# Substitutions in a nanobody modelled against a phospholipase C-beta C-terminal domain-containing protein

The target is a phospholipase C-beta C-terminal domain-containing protein from Euteleostomi.

Target sequence: MEAQTVEELKQQKAFVREQRKQYKEMKDLVKKHHKKTMDMIKEHTAKYNEFQNDYQRRRSLLHKSVKRDGKKRASSSSPEHQLSSVEQELATLEKDSLQKMAELKEQQQQQLLDLRQEQYYSEKYQKHQHMKQLVEKLTAVAEECQTNQLKKLKEICESLEVVQAEV

Starting nanobody (VHH), numbered sequentially: QVQLAETGGGLVQPGGARTLSCAASESNFRRFVMGWYRQAPGKPRELVAEIPSNGNAHYGDSLKGRFTISRDNAANTVNLQMNNLAPEDTALYYCNAKDFAGVDQVDYWGQGTQVTVSS

All structures and binding changes described here are computed predictions, not measurements.

## Step 1. S53Y/K98Q/Q105E

Binder S53, in CDR2, grazes target L113 and Q117. In CDR3, K98 rests against target Y120, and Q105 lies at the edge of R116 and Y120. The S53Y/K98Q/Q105E variant is expected to show much weaker binding than the starting design, which remains the working design. No reliable bound arrangement emerges. Added bulk at 53 or the shift toward negative charge in CDR3 could be responsible, but the effects cannot be separated.

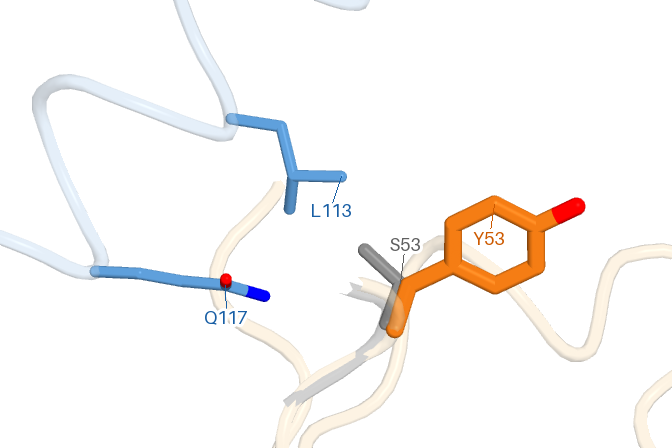
S53Y overlaid on the earlier pose near target L113 and Q117, with the old side chain gray, the new one orange and target residues blue. Only one of the repeated predictions is pictured each time, with dashes for its possible hydrogen bonds; the description keeps to bonds found in a majority of the models.

## Step 2. G102S

Binder G102, in CDR3, hydrogen-bonds through its backbone to target R116. Against the working design, G102S is predicted to leave binding about the same, and it is not kept. Serine preserves the backbone bond, which may explain the tolerance. Elsewhere, binder S53 gains a hydrogen bond to target D114, while binder E50 loses contact with Y120.

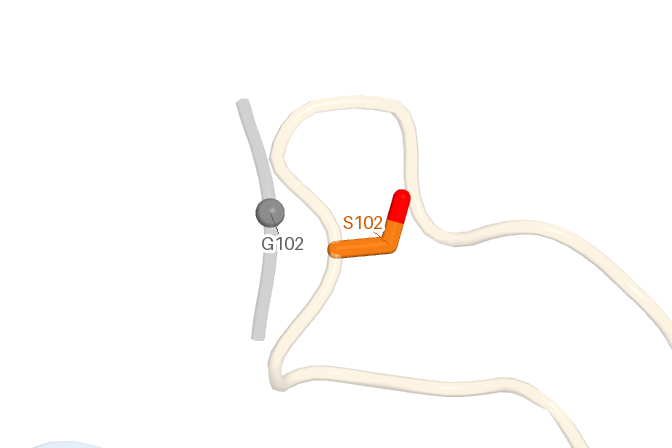
G102S, with the old binder overlaid on the new pose and no target residue close enough to draw.

## Step 3. K98Y

Binder K98, in CDR3, lies against the ring of target Y120. With K98Y in place, the binder appears in the model to fall far short of the working design, so lysine stays. The variant cannot be placed on the target with confidence. Lysine's flexible, charged chain may fit beside Y120 in a way that neither tyrosine nor the glutamine of step 1 reproduces.

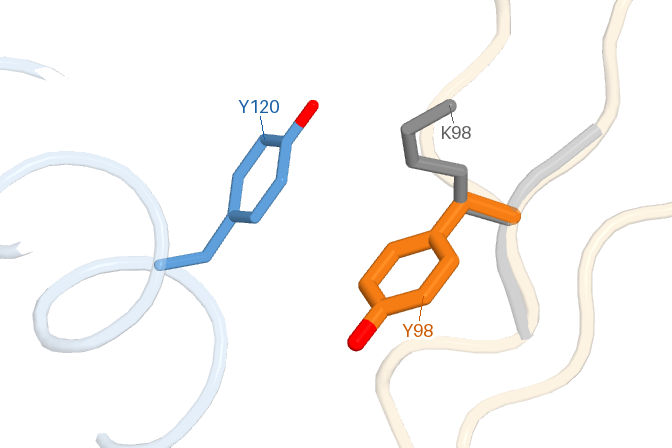
K98Y overlaid on the earlier pose beside target Y120.

## Step 4. E50L

Binder E50, in CDR2, lies against target Y120 and Y121 and hydrogen-bonds to both. The E50L variant is expected to bind more weakly than the working design and is set aside. Its position on the target is uncertain. Leucine cannot form those hydrogen bonds and presumably offers too little extra packing in exchange.

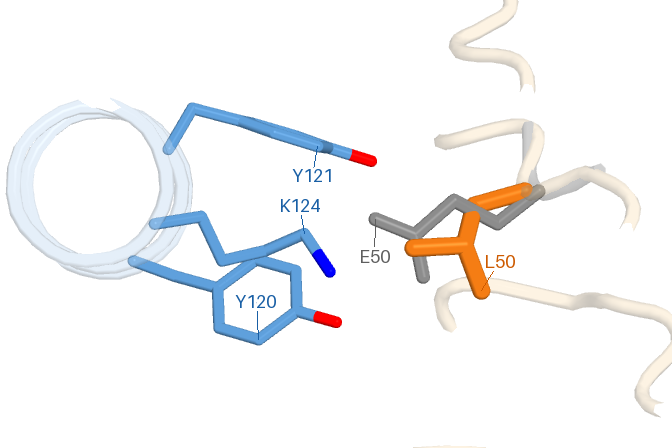
E50L overlaid on the earlier pose near target Y120, Y121 and K124.

## Step 5. R30S

Binder R30, in CDR1, forms a salt bridge with target E106. Against the working design, R30S is predicted to make a better binder, and the variant becomes the new working design. Serine makes no lasting contact with the target, so the contacts at this position do not explain the gain. The bridge to E106 appears dispensable.

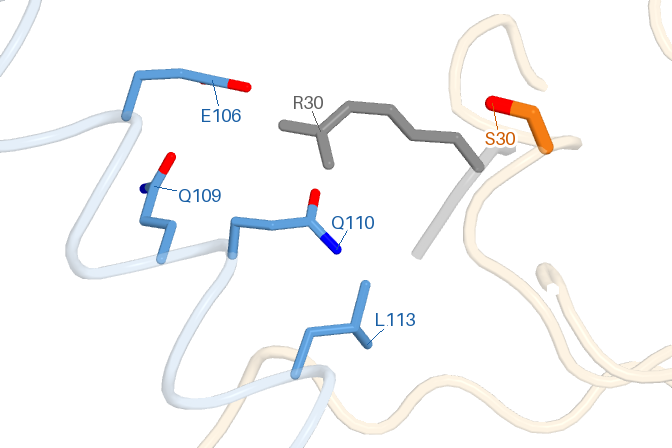
R30S with target E106, Q109, Q110 and L113.

## Step 6. R31I/E50A/D104E

Binder R31, in CDR1, leans on target L113 and makes a backbone hydrogen bond to Q117. E50 now pairs with target K124 as well as both tyrosines, and D104, in CDR3, only brushes R116. With R31I/E50A/D104E in place, the modelled binder underperforms the working design, which is retained.

I31 sits loosely near the target without the backbone bond, A50 keeps only packing against Y121, and E104 remains peripheral. Binder P52 also loses Y121. These losses plausibly outweigh new contacts from binder D61 to H128 and Q105 to Y120, although no single substitution can be blamed.

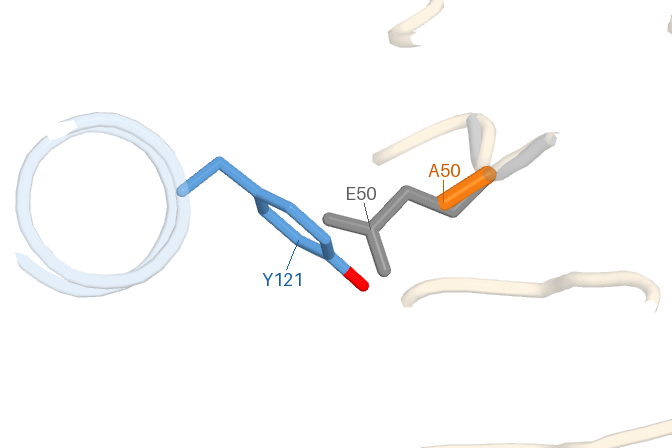
E50A beside target Y121, with the old binder overlaid on the new pose.

## Step 7. V33A

Binder V33, in CDR1, sits against target Q117. The V33A variant is expected to show stronger binding than the working design and is carried forward. Alanine contacts Y121 instead. Binder S53 gains hydrogen bonds to target D114 and Q117, and framework D61 gains one to H128, while E50 loses its hydrogen bonds to the tyrosines. The smaller side chain may let the nanobody settle more favorably along the target helix.

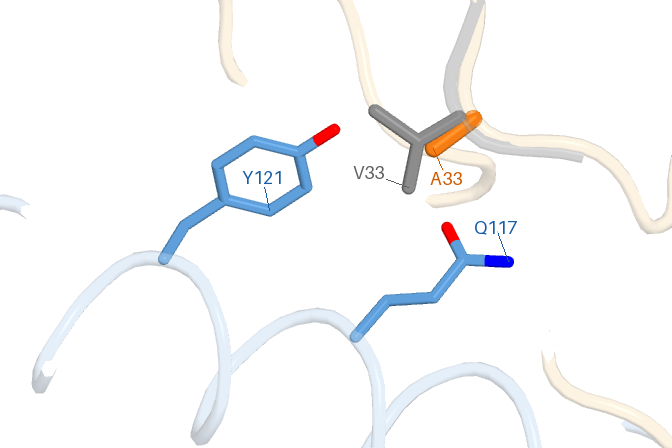
V33A near target Q117 and Y121, with the old binder overlaid on the new pose.

## Step 8. P52G

Binder P52, in CDR2, presses against target Y121. Against the working design, P52G is predicted to leave a poorer binder, and it is dropped. Glycine only skims Q117 and Y121, and binder A33 shifts from Y121 to Q117. A new hydrogen bond from binder Y37 to target K124 seems not to compensate. Y121 probably needs the nonpolar surface that a side chain at 52 provides.

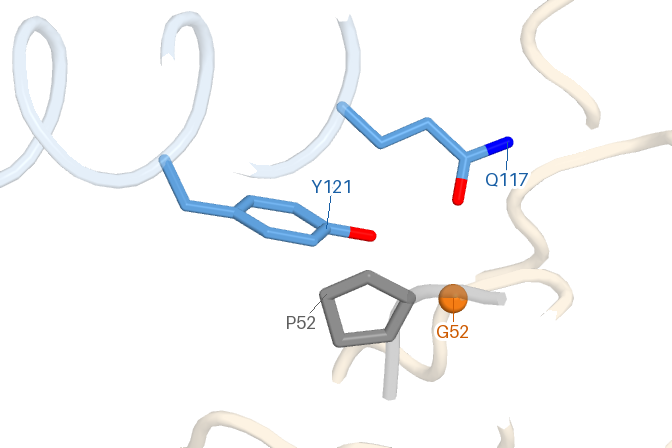
P52G with target Q117 and Y121.

## Step 9. F32A/P52N/S53F

Binder F32, in CDR1, has only marginal contact with target Q117. P52 meets Y121, and S53 hydrogen-bonds to D114 and Q117. With F32A/P52N/S53F in place, the binder is computed to lag far behind the working design, and none of the three is kept. No dependable complex is obtained. Phenylalanine removes the hydroxyl at 53, asparagine puts a polar group beside Y121, and alanine may deprive CDR1 of internal support; any of these could contribute.

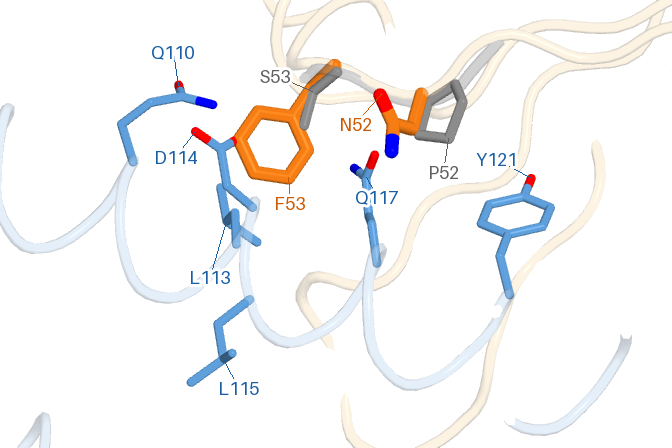
S53F and P52N overlaid on the earlier pose, with target residues including D114, Q117 and Y121.

## Step 10. N54D/F100K/A101S

Binder N54, in CDR2, lies at the fringe of target D114 and E118. In CDR3, F100 nestles against R116, Q117 and Y120 and bonds to R116 through its backbone, while A101 grazes L113 and R116. The N54D/F100K/A101S variant is expected to bind far more weakly than the working design and is discarded. Its binding geometry is unresolved. Charge repulsion is a plausible cause, since D54 would approach acidic residues and K100 would replace an aromatic ring beside R116.

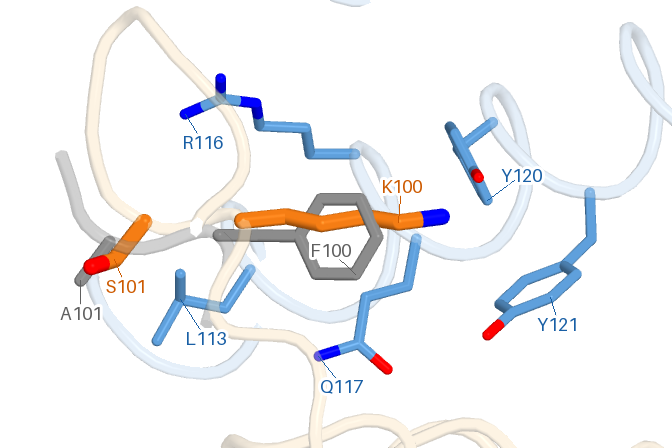
F100K and A101S overlaid on the earlier pose near target L113, R116, Q117, Y120 and Y121.

## Step 11. R31T/E50S/G102E

Binder R31 and G102 make backbone hydrogen bonds to target Q117 and R116, respectively. E50 touches Y121 and forms a salt bridge with K124. Against the working design, R31T/E50S/G102E is predicted to give a much poorer binder, and it is not adopted. The model finds no convincing placement. Serine at 50 gives up the bridge without adding surface, and the other changes may disturb loops that bond through their backbones.

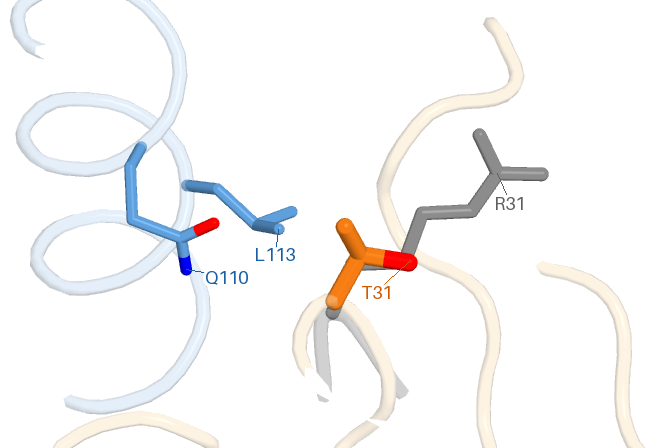
R31T with target Q110 and L113.

## Step 12. S30A/S53V/F100Y

Binder S30 only brushes target Q110, S53 hydrogen-bonds to D114 and Q117, and F100 lies against R116, Q117 and Y120. With S30A/S53V/F100Y in place, predicted binding falls well below that of the working design, which stands. The bound arrangement is uncertain. As in steps 1 and 9, replacing S53 accompanies a large loss, suggesting that its small hydroxyl side chain matters. That change is never isolated, however, and the added hydroxyl at 100 may also fit poorly.

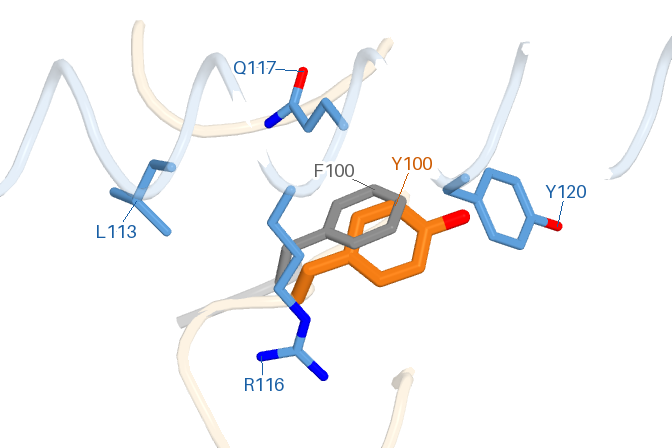
F100Y overlaid on the earlier pose near target L113, R116, Q117 and Y120.

## Step 13. S30R/P52I/H58F

Binder S30 is peripheral to target Q110, while P52 and H58, both in CDR2, contact Y121. The S30R/P52I/H58F variant is expected to show stronger binding than the working design and replaces it.

The restored R30 now forms a salt bridge with D114 rather than E106, lies along Q110 and bonds to Q117 through its backbone. I52 spans Q117, E118 and Y121, and F58 keeps contact with Y121. Binder F100 also reaches Y121, and N54 hydrogen-bonds to E118. Fuller nonpolar enclosure of Y121 may help, and arginine may be more useful in this altered setting than in step 5, but the credit cannot be divided.

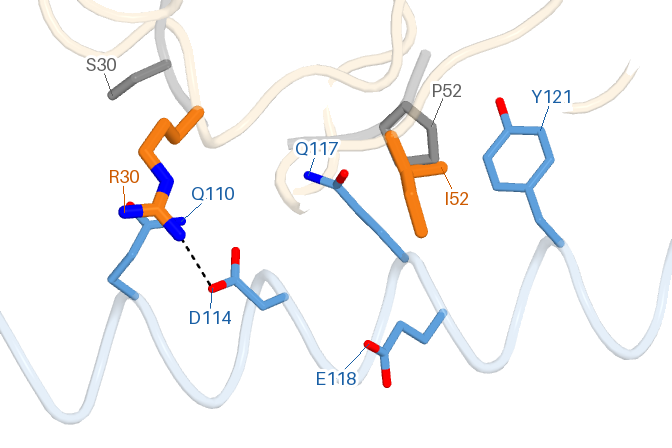
P52I and S30R with target Q110, D114, Q117, E118 and Y121.

## Step 14. A101V

Binder A101, in CDR3, has only slight contact with target L113 and R116. Against the working design, A101V is predicted to leave binding essentially unchanged, and alanine is retained. Valine finds no consistent partner, and binder F100 loses its backbone bond to R116. Extra bulk at this edge of the interface seems to add nothing.

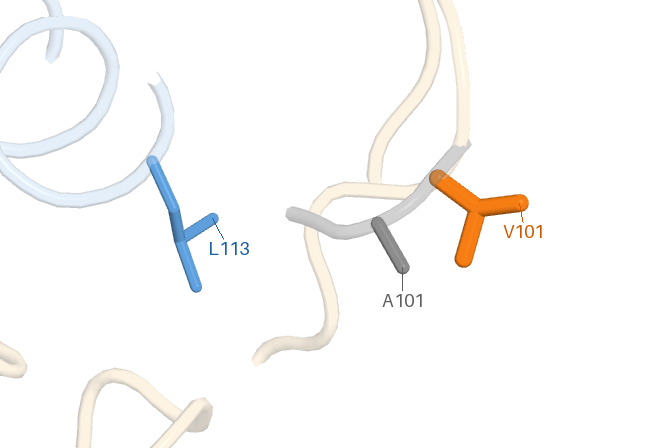
A101V near target L113.

## Step 15. E50W/N54T/N56R

In the binder's CDR2, E50 contacts target Y121 and pairs with K124, N54 hydrogen-bonds to E118, and N56 has no regular partner. With E50W/N54T/N56R in place, the binder is computed to outbind the working design, and all three substitutions are kept.

W50 spreads across Y121, K124 and Y125, and T54 rests against D114. R56 forms a salt bridge with E118 and a hydrogen bond to S122. Binder A33 adds contact with Q117 and F58 with S122, while Q105 leaves Y120. Tryptophan may offer enough surface to replace glutamate's polar contacts, unlike leucine, alanine or serine, although R56 could equally account for the gain.

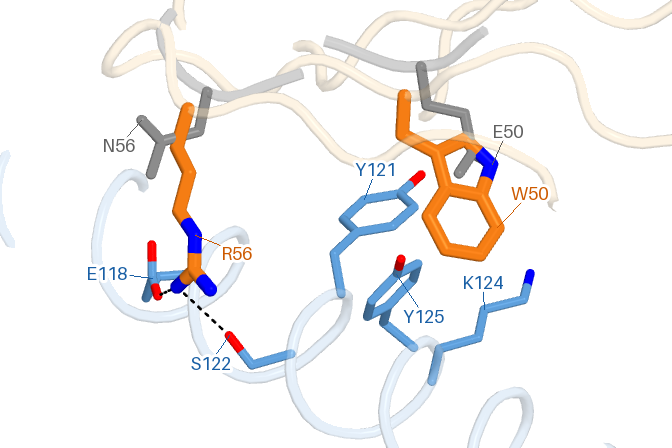
E50W and N56R with target E118, Y121, S122, K124 and Y125.

## What the predictions favor

The best design overall is that of step 15, V33A/E50W/P52I/N54T/N56R/H58F relative to the start. It is predicted to bind far more strongly than the starting nanobody, with a confidently modelled interface.

Final sequence: QVQLAETGGGLVQPGGARTLSCAASESNFRRFAMGWYRQAPGKPRELVAWIISTGRAFYGDSLKGRFTISRDNAANTVNLQMNNLAPEDTALYYCNAKDFAGVDQVDYWGQGTQVTVSS

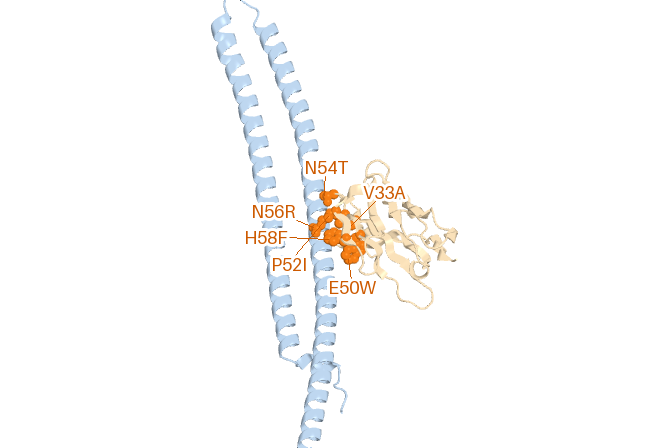
The whole final complex, with the target pale blue, the binder pale orange and side chains that differ from the start as orange spheres.

The predictions favor a binder that follows the target's helical surface from Q110 to K132 and surrounds Y121 with nonpolar groups. That means a small residue at binder position 33, an aliphatic one at 52, and aromatic rings at 50, 58 and 100. Binder K98 is favored against Y120 and Y121 despite the nearby positive charge of target K124.

Around this core, the modelled interface relies on complementary polar groups. Binder R30 and R56 pair with target D114 and E118, and framework D61 meets H128 and K132. Binder S53 hydrogen-bonds to D114 and Q117, while the backbones of R31, F100 and G102 engage Q117 or R116.

The predictions argue against tyrosine at 98, glycine at 52 and leucine at 50. On weaker evidence from combined substitutions, they also disfavor replacing S53 or F100, shrinking position 50, and placing like charges beside target D114, E118 or R116.